# Designing an antibody Fv against a bacterial polyketide cyclase family protein

The target is a bacterial protein of the polyketide cyclase / dehydrase and lipid transport family.

Target sequence: MSCYNSVIVPAAIDDVWNEIRNFHRLDWGRPFITSVKAVGGLPGDCVGAKRVLNGAFEETLLDLDDANYSMQYSIDDGPEPVSQSSVSNYLGQIQLLPVTSDNTTFAQWMSEYTADDPQLVADFCNPIYAALLEALRDHFTAA

Starting Fv, numbered sequentially along each chain: VH: QVQLVESGGGVVQPGGSLRLSCAASGFTFSKHDMHWVRQVPGKGLEWVAIISNDSSTKYYADSVQGRFTISRDNSKKTLFLRMNSLRAEDTAVYYCAKTEYILMHFDYWGQGTLVTVSS VL: DIQMTQSPSTLSASVGDRVTITCRASQGISFLLAWYQQKPGKAPKLLIYKASSLQSGVPSRFSGSGSGTEFTLTITSLQPEDFATYYCQQYYSEITFGQGTKVEIK

Here is the predicted structure of the unmutated complex.
Amino acid sequence: MSCYNSVIVPAAIDDVWNEIRNFHRLDWGRPFITSVKAVGGLPGDCVGAKRVLNGAFEETLLDLDDANYSMQYSIDDGPEPVSQSSVSNYLGQIQLLPVTSDNTTFAQWMSEYTADDPQLVADFCNPIYAALLEALRDHFTAA
Amino acid sequence: QVQLVESGGGVVQPGGSLRLSCAASGFTFSKHDMHWVRQVPGKGLEWVAIISNDSSTKYYADSVQGRFTISRDNSKKTLFLRMNSLRAEDTAVYYCAKTEYILMHFDYWGQGTLVTVSS
Amino acid sequence: DIQMTQSPSTLSASVGDRVTITCRASQGISFLLAWYQQKPGKAPKLLIYKASSLQSGVPSRFSGSGSGTEFTLTITSLQPEDFATYYCQQYYSEITFGQGTKVEIK
């Protein structure tokens, strides 16, 4: 089962990537992201870095590919329906692609998981990813 | 079952101060951002303030910025609003409210506590 | 701030009627809109979030639609307990509410 959300960001891909590539910095996620706690001492560009978002979502950076503008992470625990007892192997991925015709960025936020109630998970997560991608677009629009 | 119970409302003169409390139960309080929303009697709703789950982030409506302070005690599962320099336009029913996660729609509200500012 | 304008301000209806309330945002808010019901002396109650998603425990006669700047709340068969005031709320940016729509007995 999976989630998929996308947006066009009115900025060049390197500018967007530099804003999002630090796992511990989600200034672009305001107003929805209200706290980010780095856990375990690794920097946000280091595979294995851990974060807690809004005191509730525990996540680990699994891959950071600067050459291809891709970040992959796991949700290790969270509230229902994405708790460790309700989902397994929850993998999230942010992928950027250049839109060469106007030098903008196509941003995708994808996930895949196994869950007791896969549709409930999708109904919970998709609106969150959509809102965060809107925030990313607005972050560059308001600049 | 989620419960939010406000207290501390009352009648106060302009320029006065008041502290509202909200007792929370039925959910993991320390994992939720909390809000105050007010309603002038016979009128609409106005968002007042937010505090993040760990108190690291606080925001206020322009109308109360510099006069109101939101705070919380996670060990006591209590939300607070300290109101200073009260004005007649601050007269309202004050609700505490919670969101689910990330998205800021309010799934549960308390019953409210009335604050009246009059000379 | 994003201004939310509801219409009508007051609506008279009979039990069994289909009721539609409109909420307009002063700028695009995507789908980040909620609807609340409030009865006299009571706190608001969440009905709809994400413009069209029904909150748990809310009867299926309530539905929401719209995106961008125009949103509607529909009650397909008005019941006696539905006479109340309804508010929309955007959460795209700094939270703002509509001024309310009072649904009264005709």

All structures and effects on binding here are a model's predictions, not measurements.

## Heavy Y59→R, T99→A, Y101→I and L103→F

Are these mutations likely to harm binding? No, they are predicted to help, and all are carried forward. Heavy F103 keeps leucine's contacts with target F32, P127 and I128 and also reaches A131, suggesting that a ring fills this hydrophobic patch better. Heavy I101 still touches target A56 and P79 but loses F57. Heavy R59 gives up a hydrogen bond to target R30, while position 99 has no steady contact either way. No single mutation can take the credit.

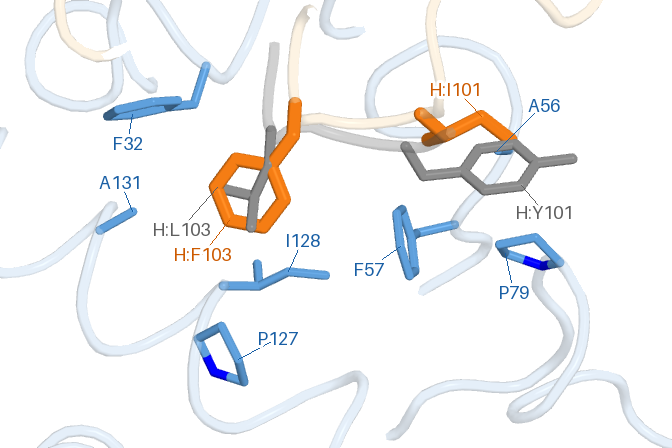
Heavy Y101→I and L103→F beside target F32, A56, P79 and I128, with old side chains gray, new ones orange and target residues blue. Only one of the repeated predictions is pictured each time, with dashes for its possible hydrogen bonds; the text counts only contacts that most of the models share.

## Heavy T57→I

What does heavy T57→I do to binding? It is predicted to impair it severely, so threonine stays. In CDR-H2, T57 hydrogen-bonds to the backbone of target T34. Isoleucine rests against the same residue but has no hydroxyl, and nonpolar contact seems a poor substitute.

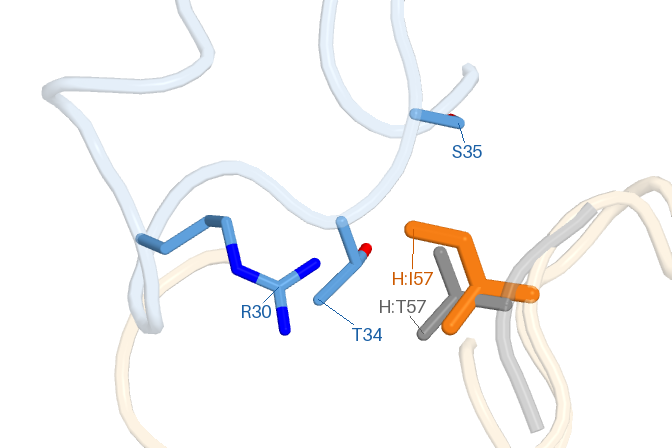
Heavy T57→I near target R30, T34 and S35.

## Heavy I50→P, I101→L, I102→T and light K50→E

What consequence do these mutations have? Predicted binding becomes far weaker, and none is kept. The model cannot place this Fv with confidence, so any explanation is tentative. Threonine brings polarity to heavy 102, which lay against target F32, F57 and I128. Proline may also distort the start of CDR-H2, and light 50 reverses its charge beside target P127.

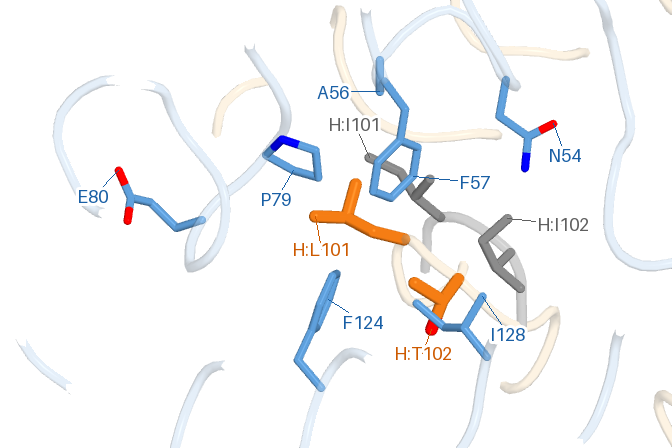
Heavy I102→T and I101→L near target A56, F57, P79 and I128.

## Heavy F103→M

Is heavy F103→M likely to be harmful? Yes, the predicted loss is large, and phenylalanine remains. Methionine still reaches target P127, I128 and A131 but lets go of F32. A flexible chain probably cannot replace the ring that bridges this target loop and helix, despite new contacts elsewhere.

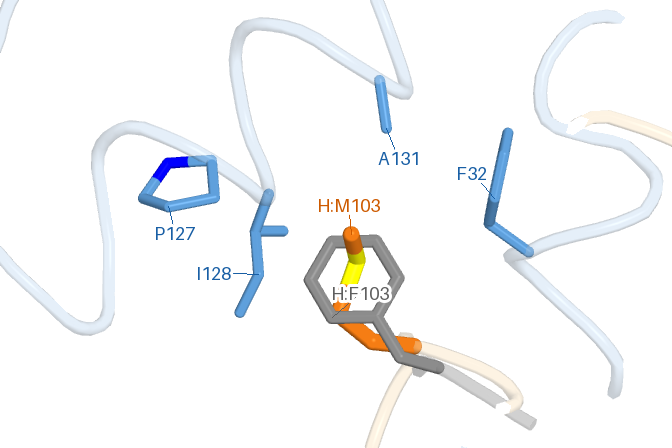
Heavy F103→M among target F32, P127, I128 and A131.

## Heavy S52→K, I101→S, I102→D and F103→Y

What does this set do to binding? It is expected to impair it badly and is dropped. No reliable binding arrangement emerges. The hydrophobic tip of CDR-H3 becomes polar, with a charge at heavy 102 facing target F32, F57 and I128, which is plausibly costly. The long lysine beside target T34 may contribute too.

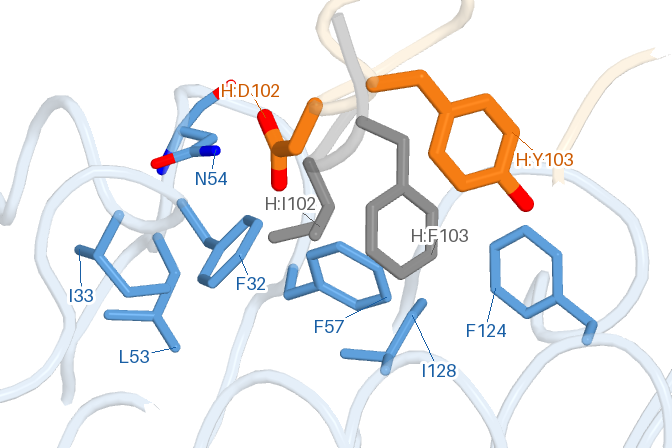
Heavy I102→D and F103→Y, laid onto the earlier design's pose near target F32, F57 and I128.

## Light Y92→K

What follows from light Y92→K? Predicted binding becomes stronger, and this design is the new running best. In CDR-L3, tyrosine hydrogen-bonded to target D138, whereas lysine forms a salt bridge with it. That attraction apparently outweighs both the nearby positive charge of target R137 and a lost contact between light K50 and target P127.

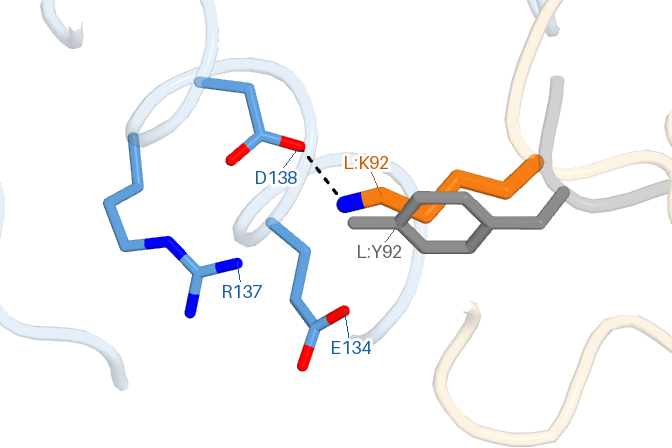
Light Y92→K beside target E134, R137 and D138.

## Heavy I101→Y

Is heavy I101→Y likely to hurt binding? No, it is likely beneficial, and the original tyrosine returns to the running best. In the current complex, both residues touch target A56, F57 and P79 and make a backbone hydrogen bond to N54. The visible gain lies elsewhere: light K50 recovers target P127 and hydrogen-bonds to the backbone of D123. Perhaps the broader ring seats the whole Fv better. Notice that a successful group of mutations can include one worth undoing.

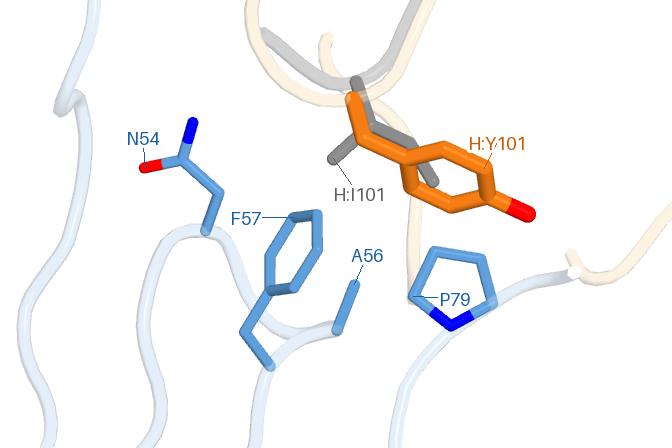
Heavy I101→Y against target N54, A56, F57 and P79.

## Heavy S52→D

How does heavy S52→D affect binding? It is predicted to impair it, so serine is retained. Serine nestles against target T34, while aspartate touches S35 instead. Heavy N53 loses its hydrogen bond to target S35, and heavy M104 leaves target P31. The larger, charged group seems to unsettle its surroundings.

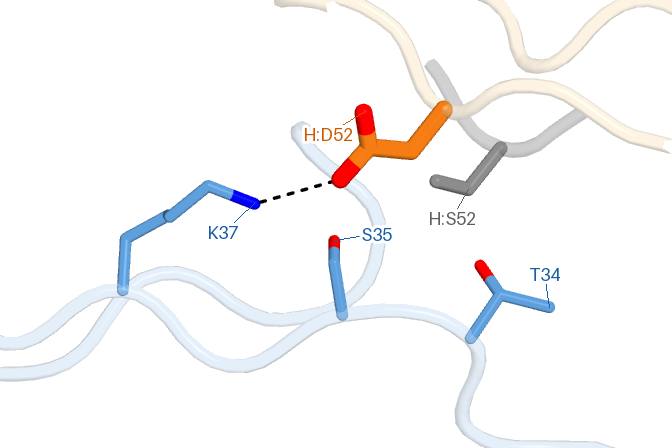
Heavy S52→D near target T34, S35 and K37.

## Heavy F103→N

What consequence does heavy F103→N have? Modelled binding becomes much weaker, and the running best stands. Where the ring met target F32, P127, I128 and A131, asparagine only grazes I128. Heavy Y101 also loses its backbone bond to target N54. A short polar side chain presumably leaves this hydrophobic patch unfilled.

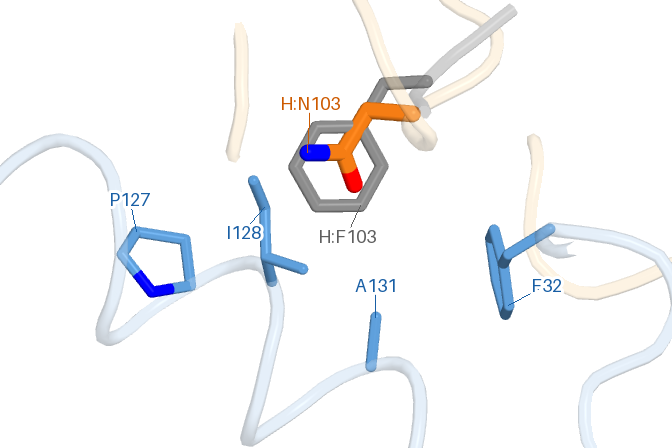
Heavy F103→N among target F32, P127, I128 and A131.

## Heavy T57→I, R59→P, I102→V and light K92→Y

Is this combination likely to be harmful? Yes, strongly so in the prediction, and it is discarded. Heavy I57 touches target R30 and T34 but again lacks the backbone hydrogen bond. Light Y92 trades the salt bridge for hydrogen bonds to target R137 and D138. Isoleucine and tyrosine have each already proved the poorer option at these positions, so they may explain the loss. Heavy V102 keeps isoleucine's partners, and heavy P59 merely brushes target R30.

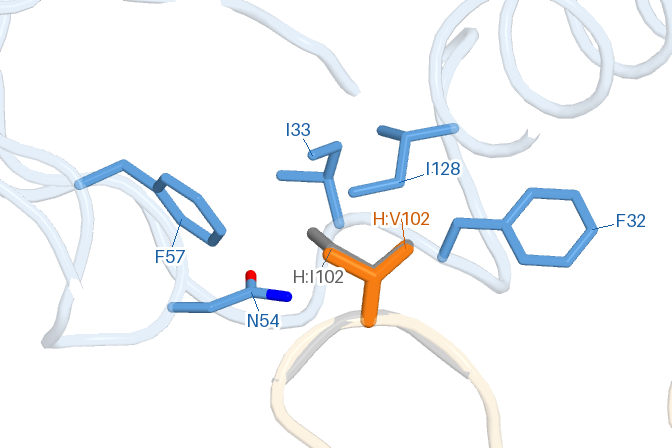
Heavy I102→V near target F32, F57 and I128.

## Heavy N53→Y

What does heavy N53→Y do to binding? The model expects it to weaken, and asparagine stays. Tyrosine spreads over target S35, N54 and G55, but the hydrogen bond to S35 disappears, as does the contact between heavy S52 and target T34. Along this polar loop, a well-placed bond appears to be worth more than wider coverage.

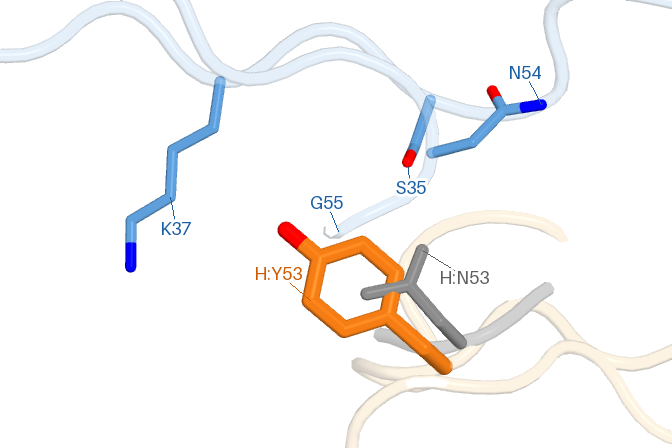
Heavy N53→Y beside target S35, N54 and G55.

## Heavy I102→Q

What is the consequence of heavy I102→Q? Predicted binding falls sharply, so isoleucine is kept. Glutamine holds on to target I128 and reaches F124, but abandons F32 and F57. Light K50 also loses its bond to target D123. A polar amide is probably ill suited to the space between these aromatic rings.

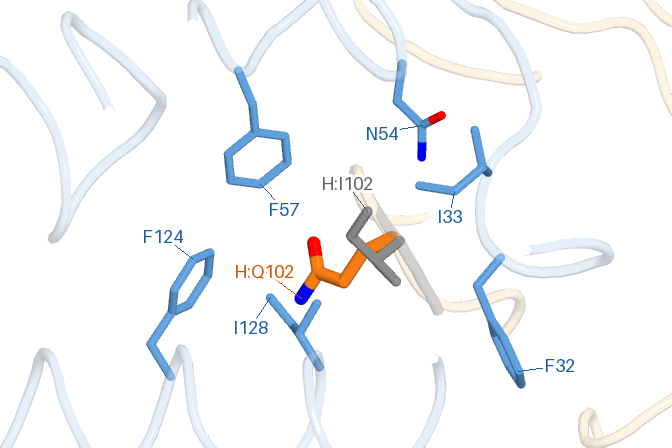
Heavy I102→Q among target F32, F57, F124 and I128.

## Heavy D33→V

Is heavy D33→V likely to harm binding? Yes, it is likely harmful and is not adopted. In CDR-H1, aspartate both touches target T34 and hydrogen-bonds to it. Valine can only touch it, and heavy M104 slips away from target P31. Once again, T34 seems to need polar partners.

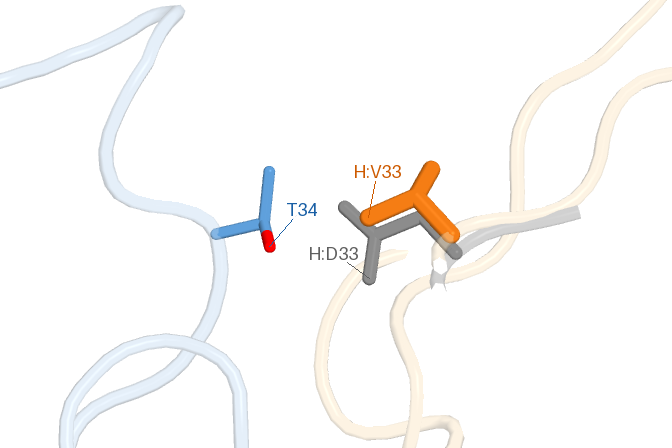
Heavy D33→V beside target T34.

## Heavy S52→Y

What does heavy S52→Y do to binding? It is predicted to damage it heavily, leaving the running best unchanged. Tyrosine still meets target T34, but heavy N53 and T57 lose their hydrogen bonds and heavy M104 loses target P31. A new bond from light S30 to target E134 does not compensate. Together with the aspartate result, this suggests that heavy 52 has room only for a small residue.

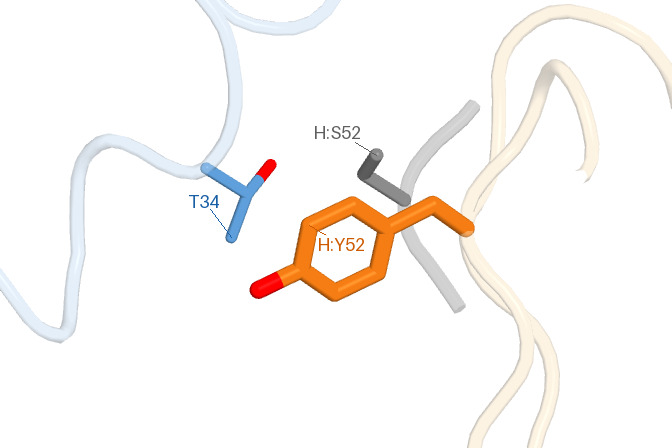
Heavy S52→Y beside target T34.

## Heavy Y101→R, F103→L, light L32→V and K92→Y

What consequence does this group have? Computed binding becomes far weaker, and nothing is carried forward. The Fv's placement is too uncertain to reveal new contacts. Both aromatic rings at the CDR-H3 tip are gone, light 32 is shortened beside target F32, and the lysine that paired with target D138 is removed. The losses may add up, but their shares cannot be separated.

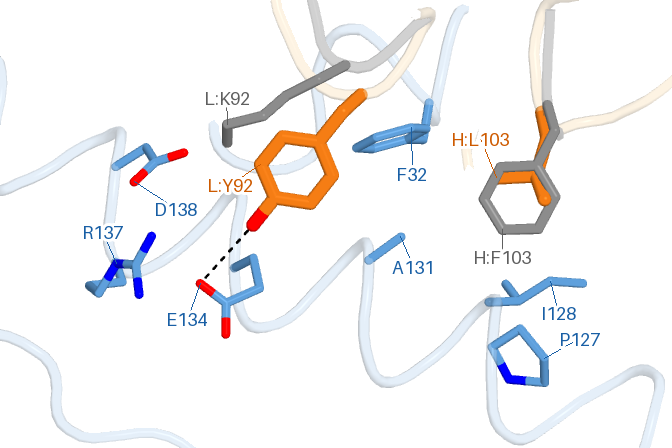
Light K92→Y and heavy F103→L near target F32, I128, R137 and D138.

## Heavy I102→V, light S30→N, F31→Y and K50→I

Are these mutations likely to be harmful? No, they are likely neutral together, and the running best stays. Heavy V102 preserves the contacts with target F32, F57 and I128, and light 30 still only skims target E134. Light Y31 adds hydrogen bonds to the backbone of target P127 and A131, while light I50 forfeits the bond to target D123. Gains and losses may cancel.

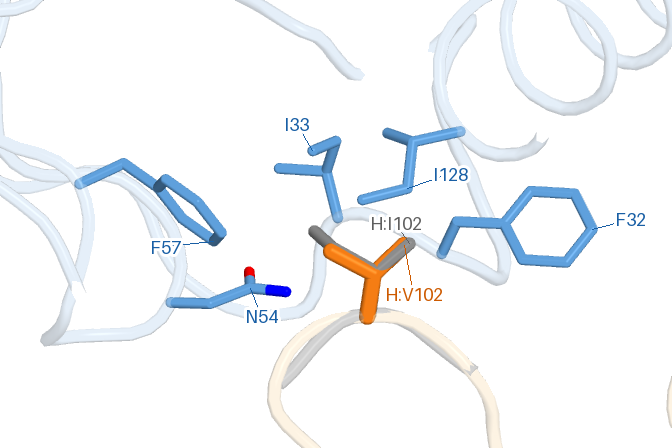
Heavy I102→V among target F32, F57 and I128.

## What this target wants from a binder

The best design carries heavy Y59→R, T99→A and L103→F with light Y92→K. It is predicted to bind far better than the start, with a confidently modelled interface.

Final sequence: VH: QVQLVESGGGVVQPGGSLRLSCAASGFTFSKHDMHWVRQVPGKGLEWVAIISNDSSTKRYADSVQGRFTISRDNSKKTLFLRMNSLRAEDTAVYYCAKAEYIFMHFDYWGQGTLVTVSS VL: DIQMTQSPSTLSASVGDRVTITCRASQGISFLLAWYQQKPGKAPKLLIYKASSLQSGVPSRFSGSGSGTEFTLTITSLQPEDFATYYCQQYKSEITFGQGTKVEIK

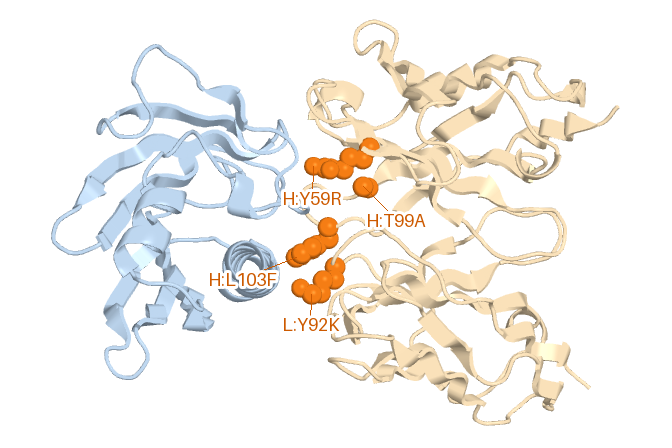
The final complex, with the target pale blue, the binder pale orange and side chains that differ from the start as orange spheres.

The predictions favor a hydrophobic CDR-H3 tip. Heavy Y101 covers target A56, F57 and P79, and heavy F103 spans target F32, P127, I128 and A131. Between them, heavy 102 suits a branched nonpolar residue: isoleucine, or possibly valine.

Around target T34 and S35, they favor compact hydrogen-bonding partners, heavy D33, N53 and T57, with a small serine at heavy 52. At light 92, they favor a lysine that pairs with target D138.

They disfavor polar residues at heavy 102 or 103, methionine in place of the F103 ring, bulk at heavy 52, and trading the hydrogen bonds to target T34 and S35 for nonpolar contact.